Q: What are the starting sequences, and how does the binder sit?

A: The target is a heavy-metal-associated protein from Halomicrobium, possibly just one domain of it.

Target: MSKFIIDVDGMVCRNCEEMVEEEIANQCCIETVAADAPADEVAVAGPVSAIESVVETIESLGYTVED

Starting nanobody: QVQLQESGGGLVAAGGSLRLSCAASGNISDDISMGWYRQAPGKERELVASIVGGRRKVYADSVKGRFTISRDNAKNTVYLAMASLKPEDTAVYYCAALEFDYDEDTPVPFPTSAYWGQGTQVTVSS

This is the structural model for those sequences.
């Protein structure tokens, strides 16, 4: 499918990374997800149709997706 | 009902730059997700960059730092500025507009509509 990178502000610790990774990994058809708090990035491999739901999930957890 | 027209493709040397444009016509909301996808011969179509919900930018890992997506809402136009082009960027580039909706039972958005342009060829020579 596609590998995409989302710039995310507000992840400050390993627990934050794990929470983001778990919530995204539970979505249909996500192959991989890796949150990297020092880099302010979330890397996702999955279908392009998942992009909006991934972004919404990150924001629902209280983090900001950078424009 | 939505029609997308790409322009700006062509032949360029490695290390060069191009700017793609995608003009949307018809009734589109300001928060529709618009973006760029590409397909090289023998490969599946892949994401390049998207503006999700009208403002949140997402990039494929392979283009992050080299390509920039932007949107001009006054013109209903999305642009892809491509820099530091490589031969592996050679593909047909498609503009797409994706609509999502929410089920009352689940807050996670689900796809409802996808609109695609006809594609514009980008060829990067070594």
């Amino acid at each position: 499918m596609s590998k995409f990178i989302i710039d995310v502000d507000g992840m400050v610790c390993r627990n934050c990374e794990e929470m983001v990774e778990e919530e995204i990994a539970n979505q249909c058809c996500i192959e991989t997800v890796a949150a990297d708090a020092p880099a302010d990035e979330v890397a996702v491999a999955g279908p392009v149709s998942a992009i909006e739901s991934v972004v919404e999930t990150i924001e629902s957890l209280g983090y900001t997706v950078e424009d | 009902q939505v029609q997308l027209q790409e322009s700006g493709g062509g032949l360029v040397a490695a290390g060069g730059s191009l700017r793609l444009s995608c003009a949307a016509s018809g009734n589109i909301s300001d928060d529709i997700s618009m973006g760029w996808y590409r397909q090289a011969p023998g490969k599946e179509r892949e994401l390049v960059a998207s503006i999700v919900g009208g403002r949140r930018k997402v990039y494929a890992d392979s283009v992050k730092g080299r390509f920039t997506i932007s949107r001009d809402n006054a013109k209903n136009t999305v642009y892809l500025a491509m820099a530091s082009l490589k031969p592996e960027d050679t593909a047909v580039y498609y503009c797409a507009a994706l609509e999502f909706d929410y089920d009352e039972d689940t807050p996670v958005p689900f796809p409802t509509s996808a609109y695609w342009g006809q594609g514009t060829q980008v060829t990067v020579s070594s």

Numbering runs sequentially along each chain, not by an antibody scheme. All structures and binding effects here are computed predictions, not laboratory measurements. The starting nanobody has no reliable placement on the target, so its contacts are unknown.

Q: Does V58Y/Y102F, in the binder's CDR2 and CDR3, weaken or strengthen predicted binding?

A: It weakens it. One side chain gains a ring and the other loses a hydroxyl, but the placement stays uncertain, leaving no contacts to explain the drop.

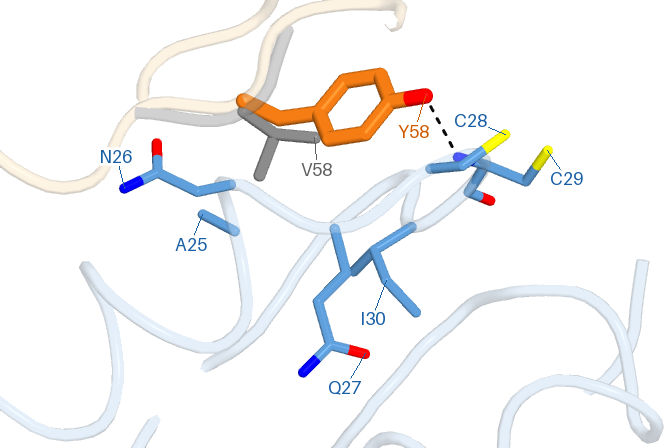
V58Y near target Asn26, Gln27 and Cys28, with the old binder laid onto the new pose; old side chains are gray, new ones orange and target residues blue. Here and below, any dashes link polar atoms that lie close in one sampled model; a bond that most other predictions lack is treated as absent in the text.

Q: Suppose S33G/R56Y/Y59W goes into the starting design, across CDR1 and CDR2. What happens to binding?

A: Predicted binding decreases. The design sheds a positive charge, possibly unhelpful against so acidic a target, but it remains unplaced and the cause is unclear.

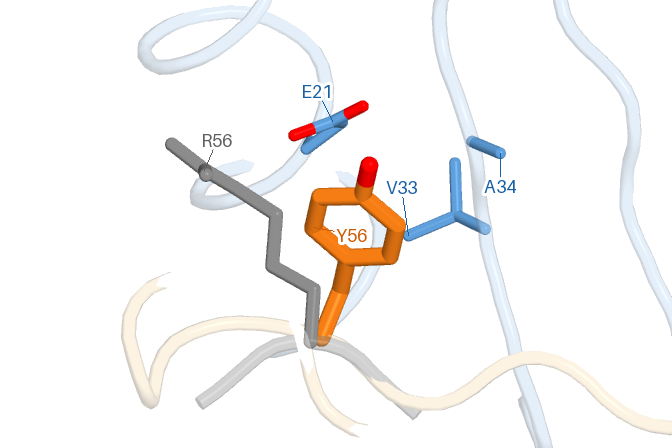
R56Y near target Glu21, Val33 and Ala34, with the old binder laid onto the new pose.

Q: Say what R56K/Y102R does to the interaction.

A: Nothing notable; the predicted interaction holds. Keeping a positive charge in CDR2 and adding one in CDR3 does not settle the nanobody, and the start remains the running best.

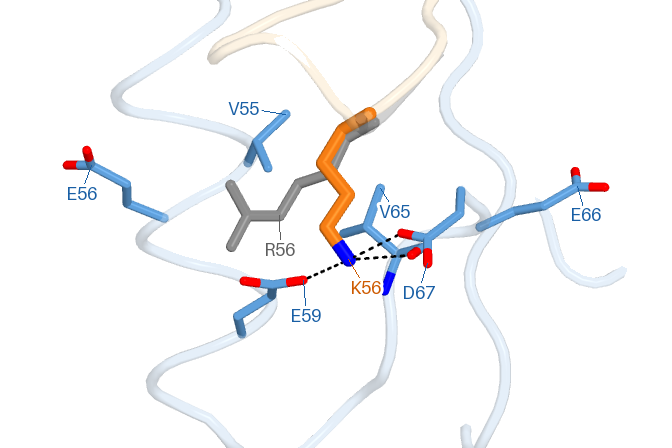
R56K with target Val55, Glu59 and Asp67.

Q: Assume R56K/F100S were introduced. Is binding predicted to drop?

A: No, it is predicted to stay about level. Trading a CDR3 ring for a small polar side chain still leaves the placement unresolved, so neither replacement is kept.

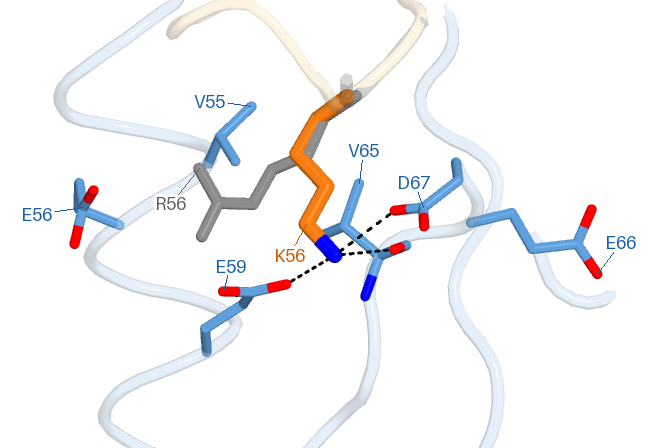
R56K beside target Glu56, Glu59 and Val65.

Q: What does Y102H/F110Y, both in CDR3, do to binding?

A: It strengthens predicted binding and becomes the running best. The nanobody now has a defined position, with its His102 lying against target Glu56 and hydrogen bonding to it. Binder Tyr110 makes no consistent contact. Histidine plausibly suits that acidic helix, though the two replacements share the credit.

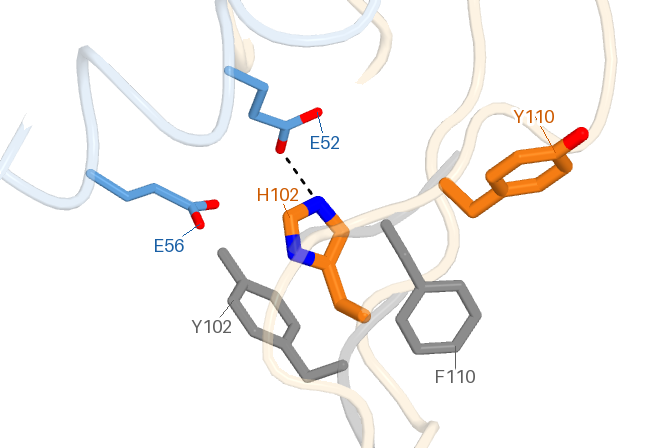
Y102H/F110Y with target Glu52 and Glu56.

Q: Binder Ser33 grazes target Glu52, and binder Tyr59 forms a backbone-to-backbone hydrogen bond with target Ile5. Does S33G/Y59H undermine what the running best does well?

A: Yes, predicted binding falls sharply, and the placement becomes unreliable. Histidine could make the same backbone bond, so perhaps tyrosine's ring supports the local structure, or glycine makes CDR1 too flexible.

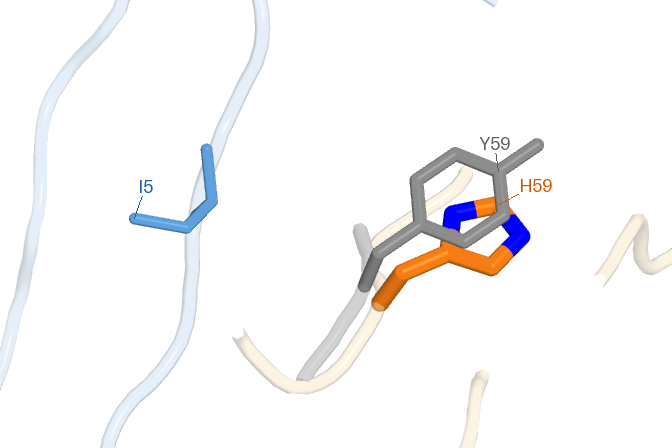
Y59H with target Ile5.

Q: Binder Val52 rests against target Glu52 and Val55, and Ser33 just reaches that glutamate. Does S33L/V52I weaken or strengthen predicted binding?

A: It weakens it, and the defined position is lost. Both replacements add bulk beside the same target helix, where there may be little room.

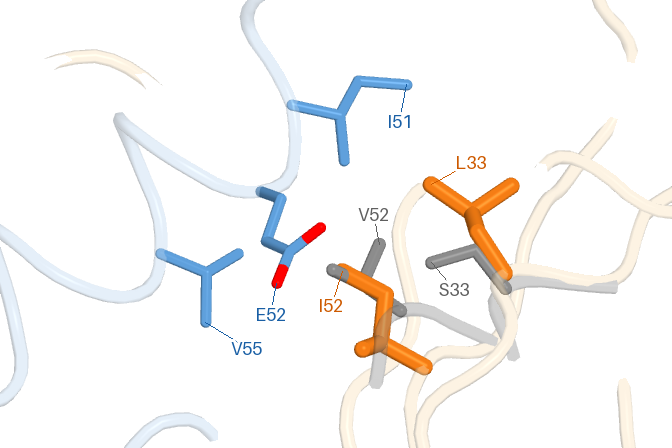
S33L/V52I with target Ile51, Glu52 and Val55.

Q: Binder Arg55 forms a salt bridge with target Glu59, Val58 nestles among target Phe4, Ile6 and Ile51, and Phe100 leans on target Glu52. With R55E/V58S/F100M, what happens to binding?

A: Predicted binding decreases greatly, with no dependable placement. Glutamate probably repels Glu59, and serine would cover the hydrophobic patch poorly. Methionine's share cannot be separated out.

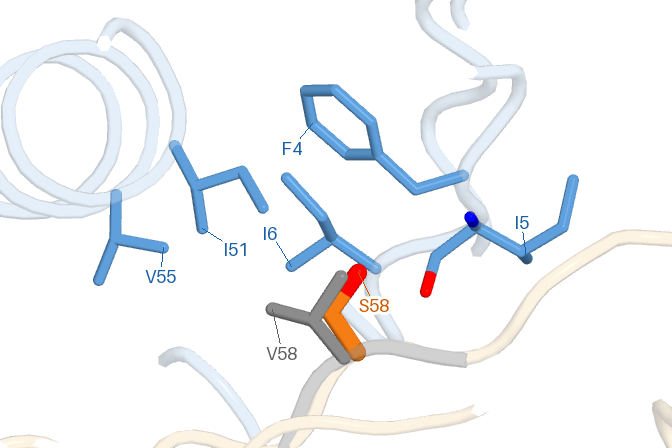
V58S laid onto the earlier design's pose, with target Phe4, Ile6 and Ile51.

Q: Binder Val58 covers that patch, Tyr59 pairs with target Ile5, and Pro111 has no regular partner. Say what V58T/Y59F/P111Y does to the interaction.

A: It loosens the predicted interaction severely, leaving the position uncertain. Threonine matches valine's shape but would bring a hydroxyl into greasy surroundings. Losing Tyr59's hydroxyl or Pro111's rigidity could also matter.

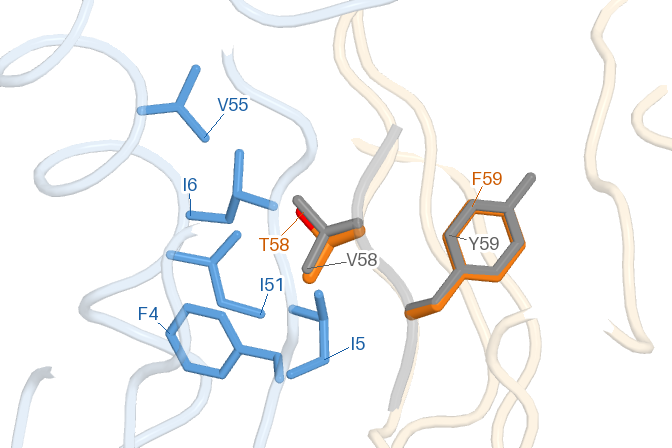
V58T/Y59F laid onto the earlier design's pose, with target Phe4, Ile5, Ile6 and Ile51.

Q: Binder Tyr59 bonds to target Ile5 and His102 to target Glu56, while Leu98 has no stable contact. Assume Y59D/L98I/H102N were introduced. Is binding predicted to drop?

A: Yes, steeply, and the nanobody cannot be placed with confidence. Aspartate favors strand structure less than tyrosine and adds negative charge near an acidic target, either of which might contribute.

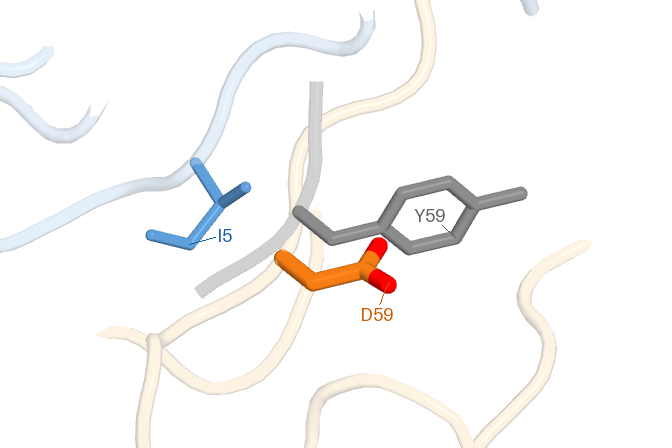
Y59D with target Ile5.

Q: In CDR3, Asp101 has no consistent target contact and Val108 brushes target Ser53. What does D101E/V108R do to binding?

A: It strengthens predicted binding, and both replacements join the running best. Binder Arg108 lies against target Gln27, while Glu101 still has no regular partner. Arginine's reach and charge may help, but it shows no salt bridge and is not tested alone.

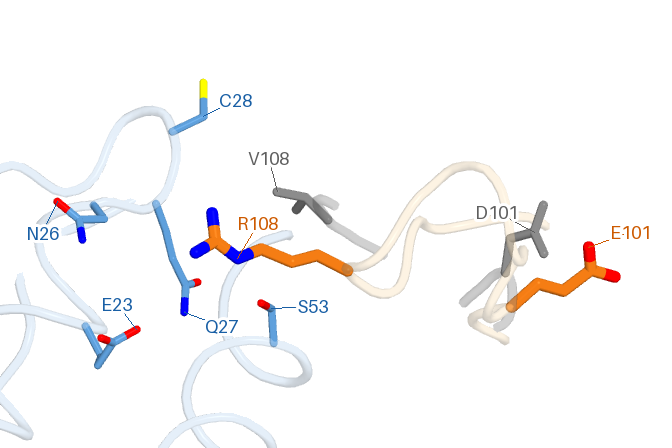
D101E/V108R with target Glu23, Gln27 and Ser53.

Q: Binder Arg55 pairs with target Glu59, Phe100 meets target Glu52, and Arg108 meets target Gln27. Does R55Y/F100M/R108Y undermine the running best?

A: Yes, predicted binding is much poorer and the placement dissolves. Removing two positive charges against an acidic surface is a plausible cause, though methionine may contribute.

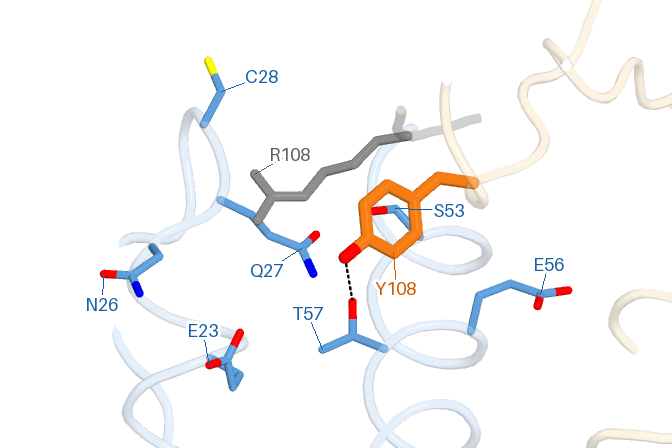
R108Y with target Glu23, Gln27 and Glu56.

Q: Binder Arg56 lies across target Val55 and Val65 and forms a salt bridge with Glu59. Binder Phe100 leans on target Glu52, and Pro107 has no lasting contact. Does R56K/F100S/P107G weaken or strengthen predicted binding?

A: It strengthens it, giving a new running best. Lys56 keeps arginine's contacts and adds a salt bridge to target Asp67 and a hydrogen bond to Val65's backbone. Ser100 hydrogen bonds to Glu52, while Gly107 stays clear of the target. These polar gains apparently outweigh the loss of binder Arg55's bridge to Glu59. R56K/F100S was neutral in the starting design, so its value may depend on the intervening replacements or on Gly107.

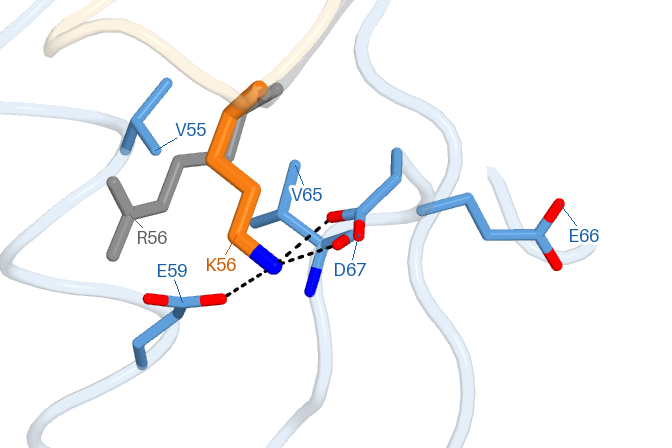
R56K with target Val55, Glu59, Val65 and Asp67.

Q: Binder Ser33 lightly touches target Glu52, and His102 hydrogen bonds to target Glu56. With S33P/H102W, what happens to binding?

A: Predicted binding decreases greatly. Pro33 presses against Glu52 and Trp102 against Glu56, but the hydrogen bond is gone. Binder Lys56 also loses its bonds to Val65 and Asp67. New contacts appear, of binder Arg55 with Asp67, Lys56 with Glu59, and Arg108 in a salt bridge with target Glu23, yet they seem not to make up for the lost bonds.

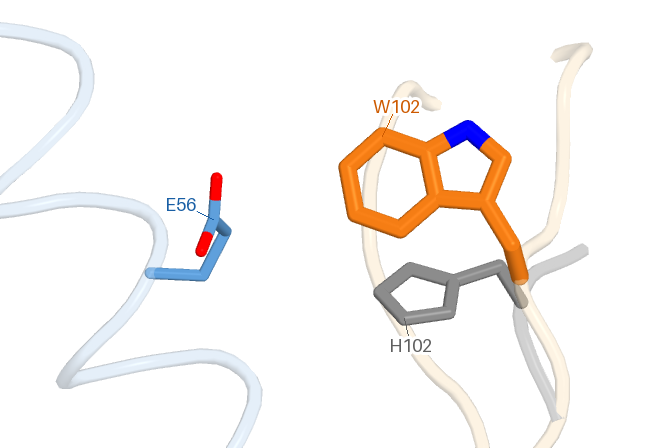
H102W with target Glu56.

Q: Binder Lys56 engages target Val55, Glu59, Val65 and Asp67, and Arg108 rests on target Gln27. Say what K56V/R108G does to the interaction.

A: It loosens the predicted interaction drastically, leaving no trustworthy placement. Valine cannot make lysine's salt bridges and glycine has no side chain to reach Gln27, so both may cost something.

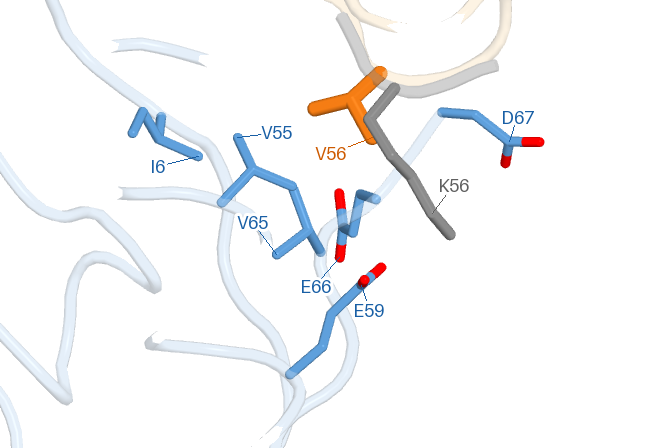
K56V with target Val55, Glu59, Val65 and Asp67.

Q: Binder Ser33 and Gly53 both skim target Glu52, while Pro109 sits against target Glu52, Ser53 and Glu56. Assume S33A/G53T/P109T were introduced. Is binding predicted to drop?

A: Yes, by a lot, and the position becomes uncertain. Threonine may crowd the space glycine left open, and losing proline may relax the CDR3 shape that fits the helix.

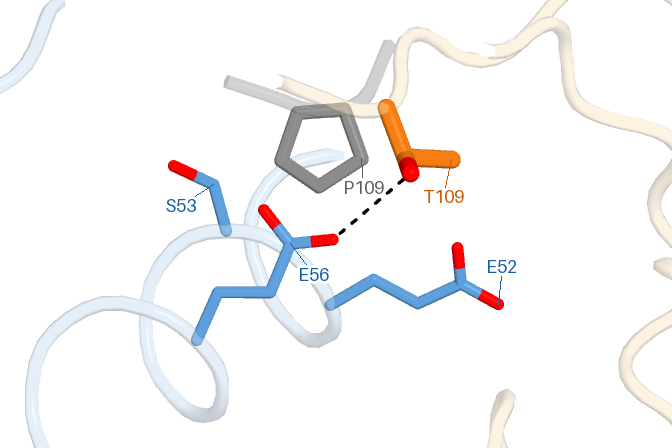
P109T with target Glu52, Ser53 and Glu56.

Q: Binder Lys56 bridges target Glu59 and Asp67, and Pro109 lies between target Glu52 and Glu56. What does K56H/P109D do to binding?

A: It weakens predicted binding greatly, again without a reliable placement. Histidine is shorter than lysine and mostly uncharged, while aspartate would face two glutamates. Both probably suit this surface poorly.

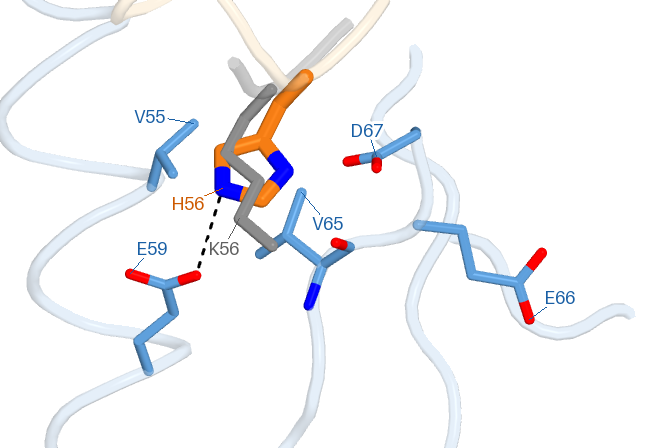
K56H with target Glu59, Val65 and Asp67.

Q: Binder His102 hydrogen bonds to target Glu56. Does H102R undermine what the running best does well?

A: No, it is predicted to build on it, and becomes the running best. Arg102 forms a salt bridge with Glu56, and this lone replacement earns the credit, probably through its full positive charge. Arginine here brought no gain alongside R56K in the starting design, suggesting that it needs an established interface.

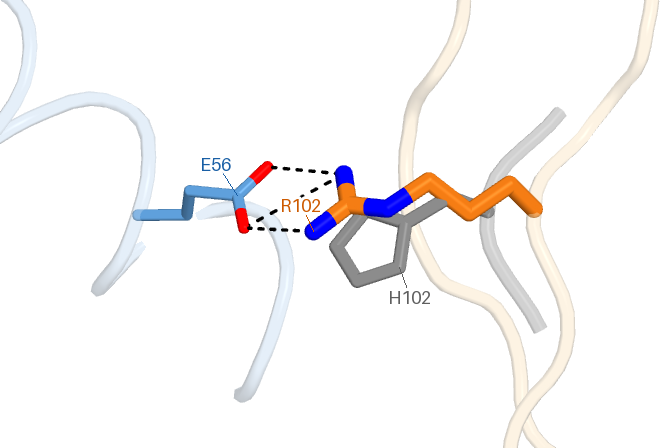
H102R with target Glu56.

Q: Binder Asp31, in CDR1, has no persistent target contact. Does D31I weaken or strengthen predicted binding?

A: It weakens it greatly, and the placement becomes unreliable. Contacts do not explain this. Aspartate may help shape the loop, or isoleucine may be poorly tolerated there.

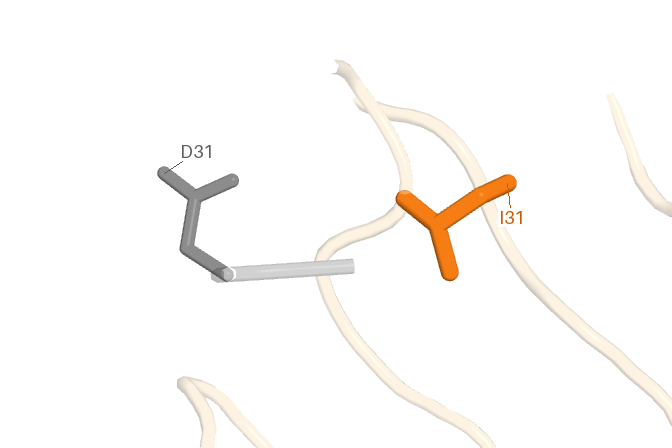
D31I laid onto the earlier design's pose, with no target residue close enough to be drawn.

Q: Which design is best overall?

A: The one obtained with H102R, carrying R56K/F100S/D101E/Y102R/P107G/V108R/F110Y relative to the start. It is predicted to bind far better, with a confidently modelled interface.

Final nanobody: QVQLQESGGGLVAAGGSLRLSCAASGNISDDISMGWYRQAPGKERELVASIVGGRKKVYADSVKGRFTISRDNAKNTVYLAMASLKPEDTAVYYCAALESERDEDTGRPYPTSAYWGQGTQVTVSS

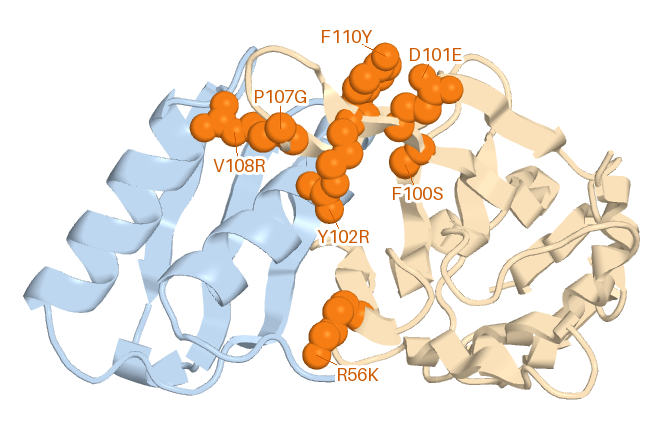
The whole final complex, with the target pale blue, the binder pale orange and side chains that differ from the start as orange spheres.

Q: What does this target want from a binder?

A: The predictions favor a hydrophobic core with backbone pairing, bordered by positive and polar groups. Binder Val58, Leu47, Val52 and Tyr37 cover target Phe4, Ile6, Val48 and Ile51 between them. The backbones of binder Tyr59 and Asp61 pair with target Ile5 and Lys3, while framework Lys64 bridges target Asp7 and Glu41.

On the other side, they favor long, positive side chains: Lys56 for target Glu59 and Asp67, and Arg102 for target Glu56, the only gain traced to a single replacement. A small hydrogen-bond donor at binder position 100 suits target Glu52, Pro109 fits against the same helix, and Arg108 reaches target Gln27.

They disfavor polar residues at binder position 58, lost positive charge at 56 or 108, new acidic groups facing the glutamates, and extra bulk at 33, 52 or 53, although all of these come from combined replacements. Tyr59 is safest left alone, as is Asp31, which matters in the predictions despite having no steady contact with the target.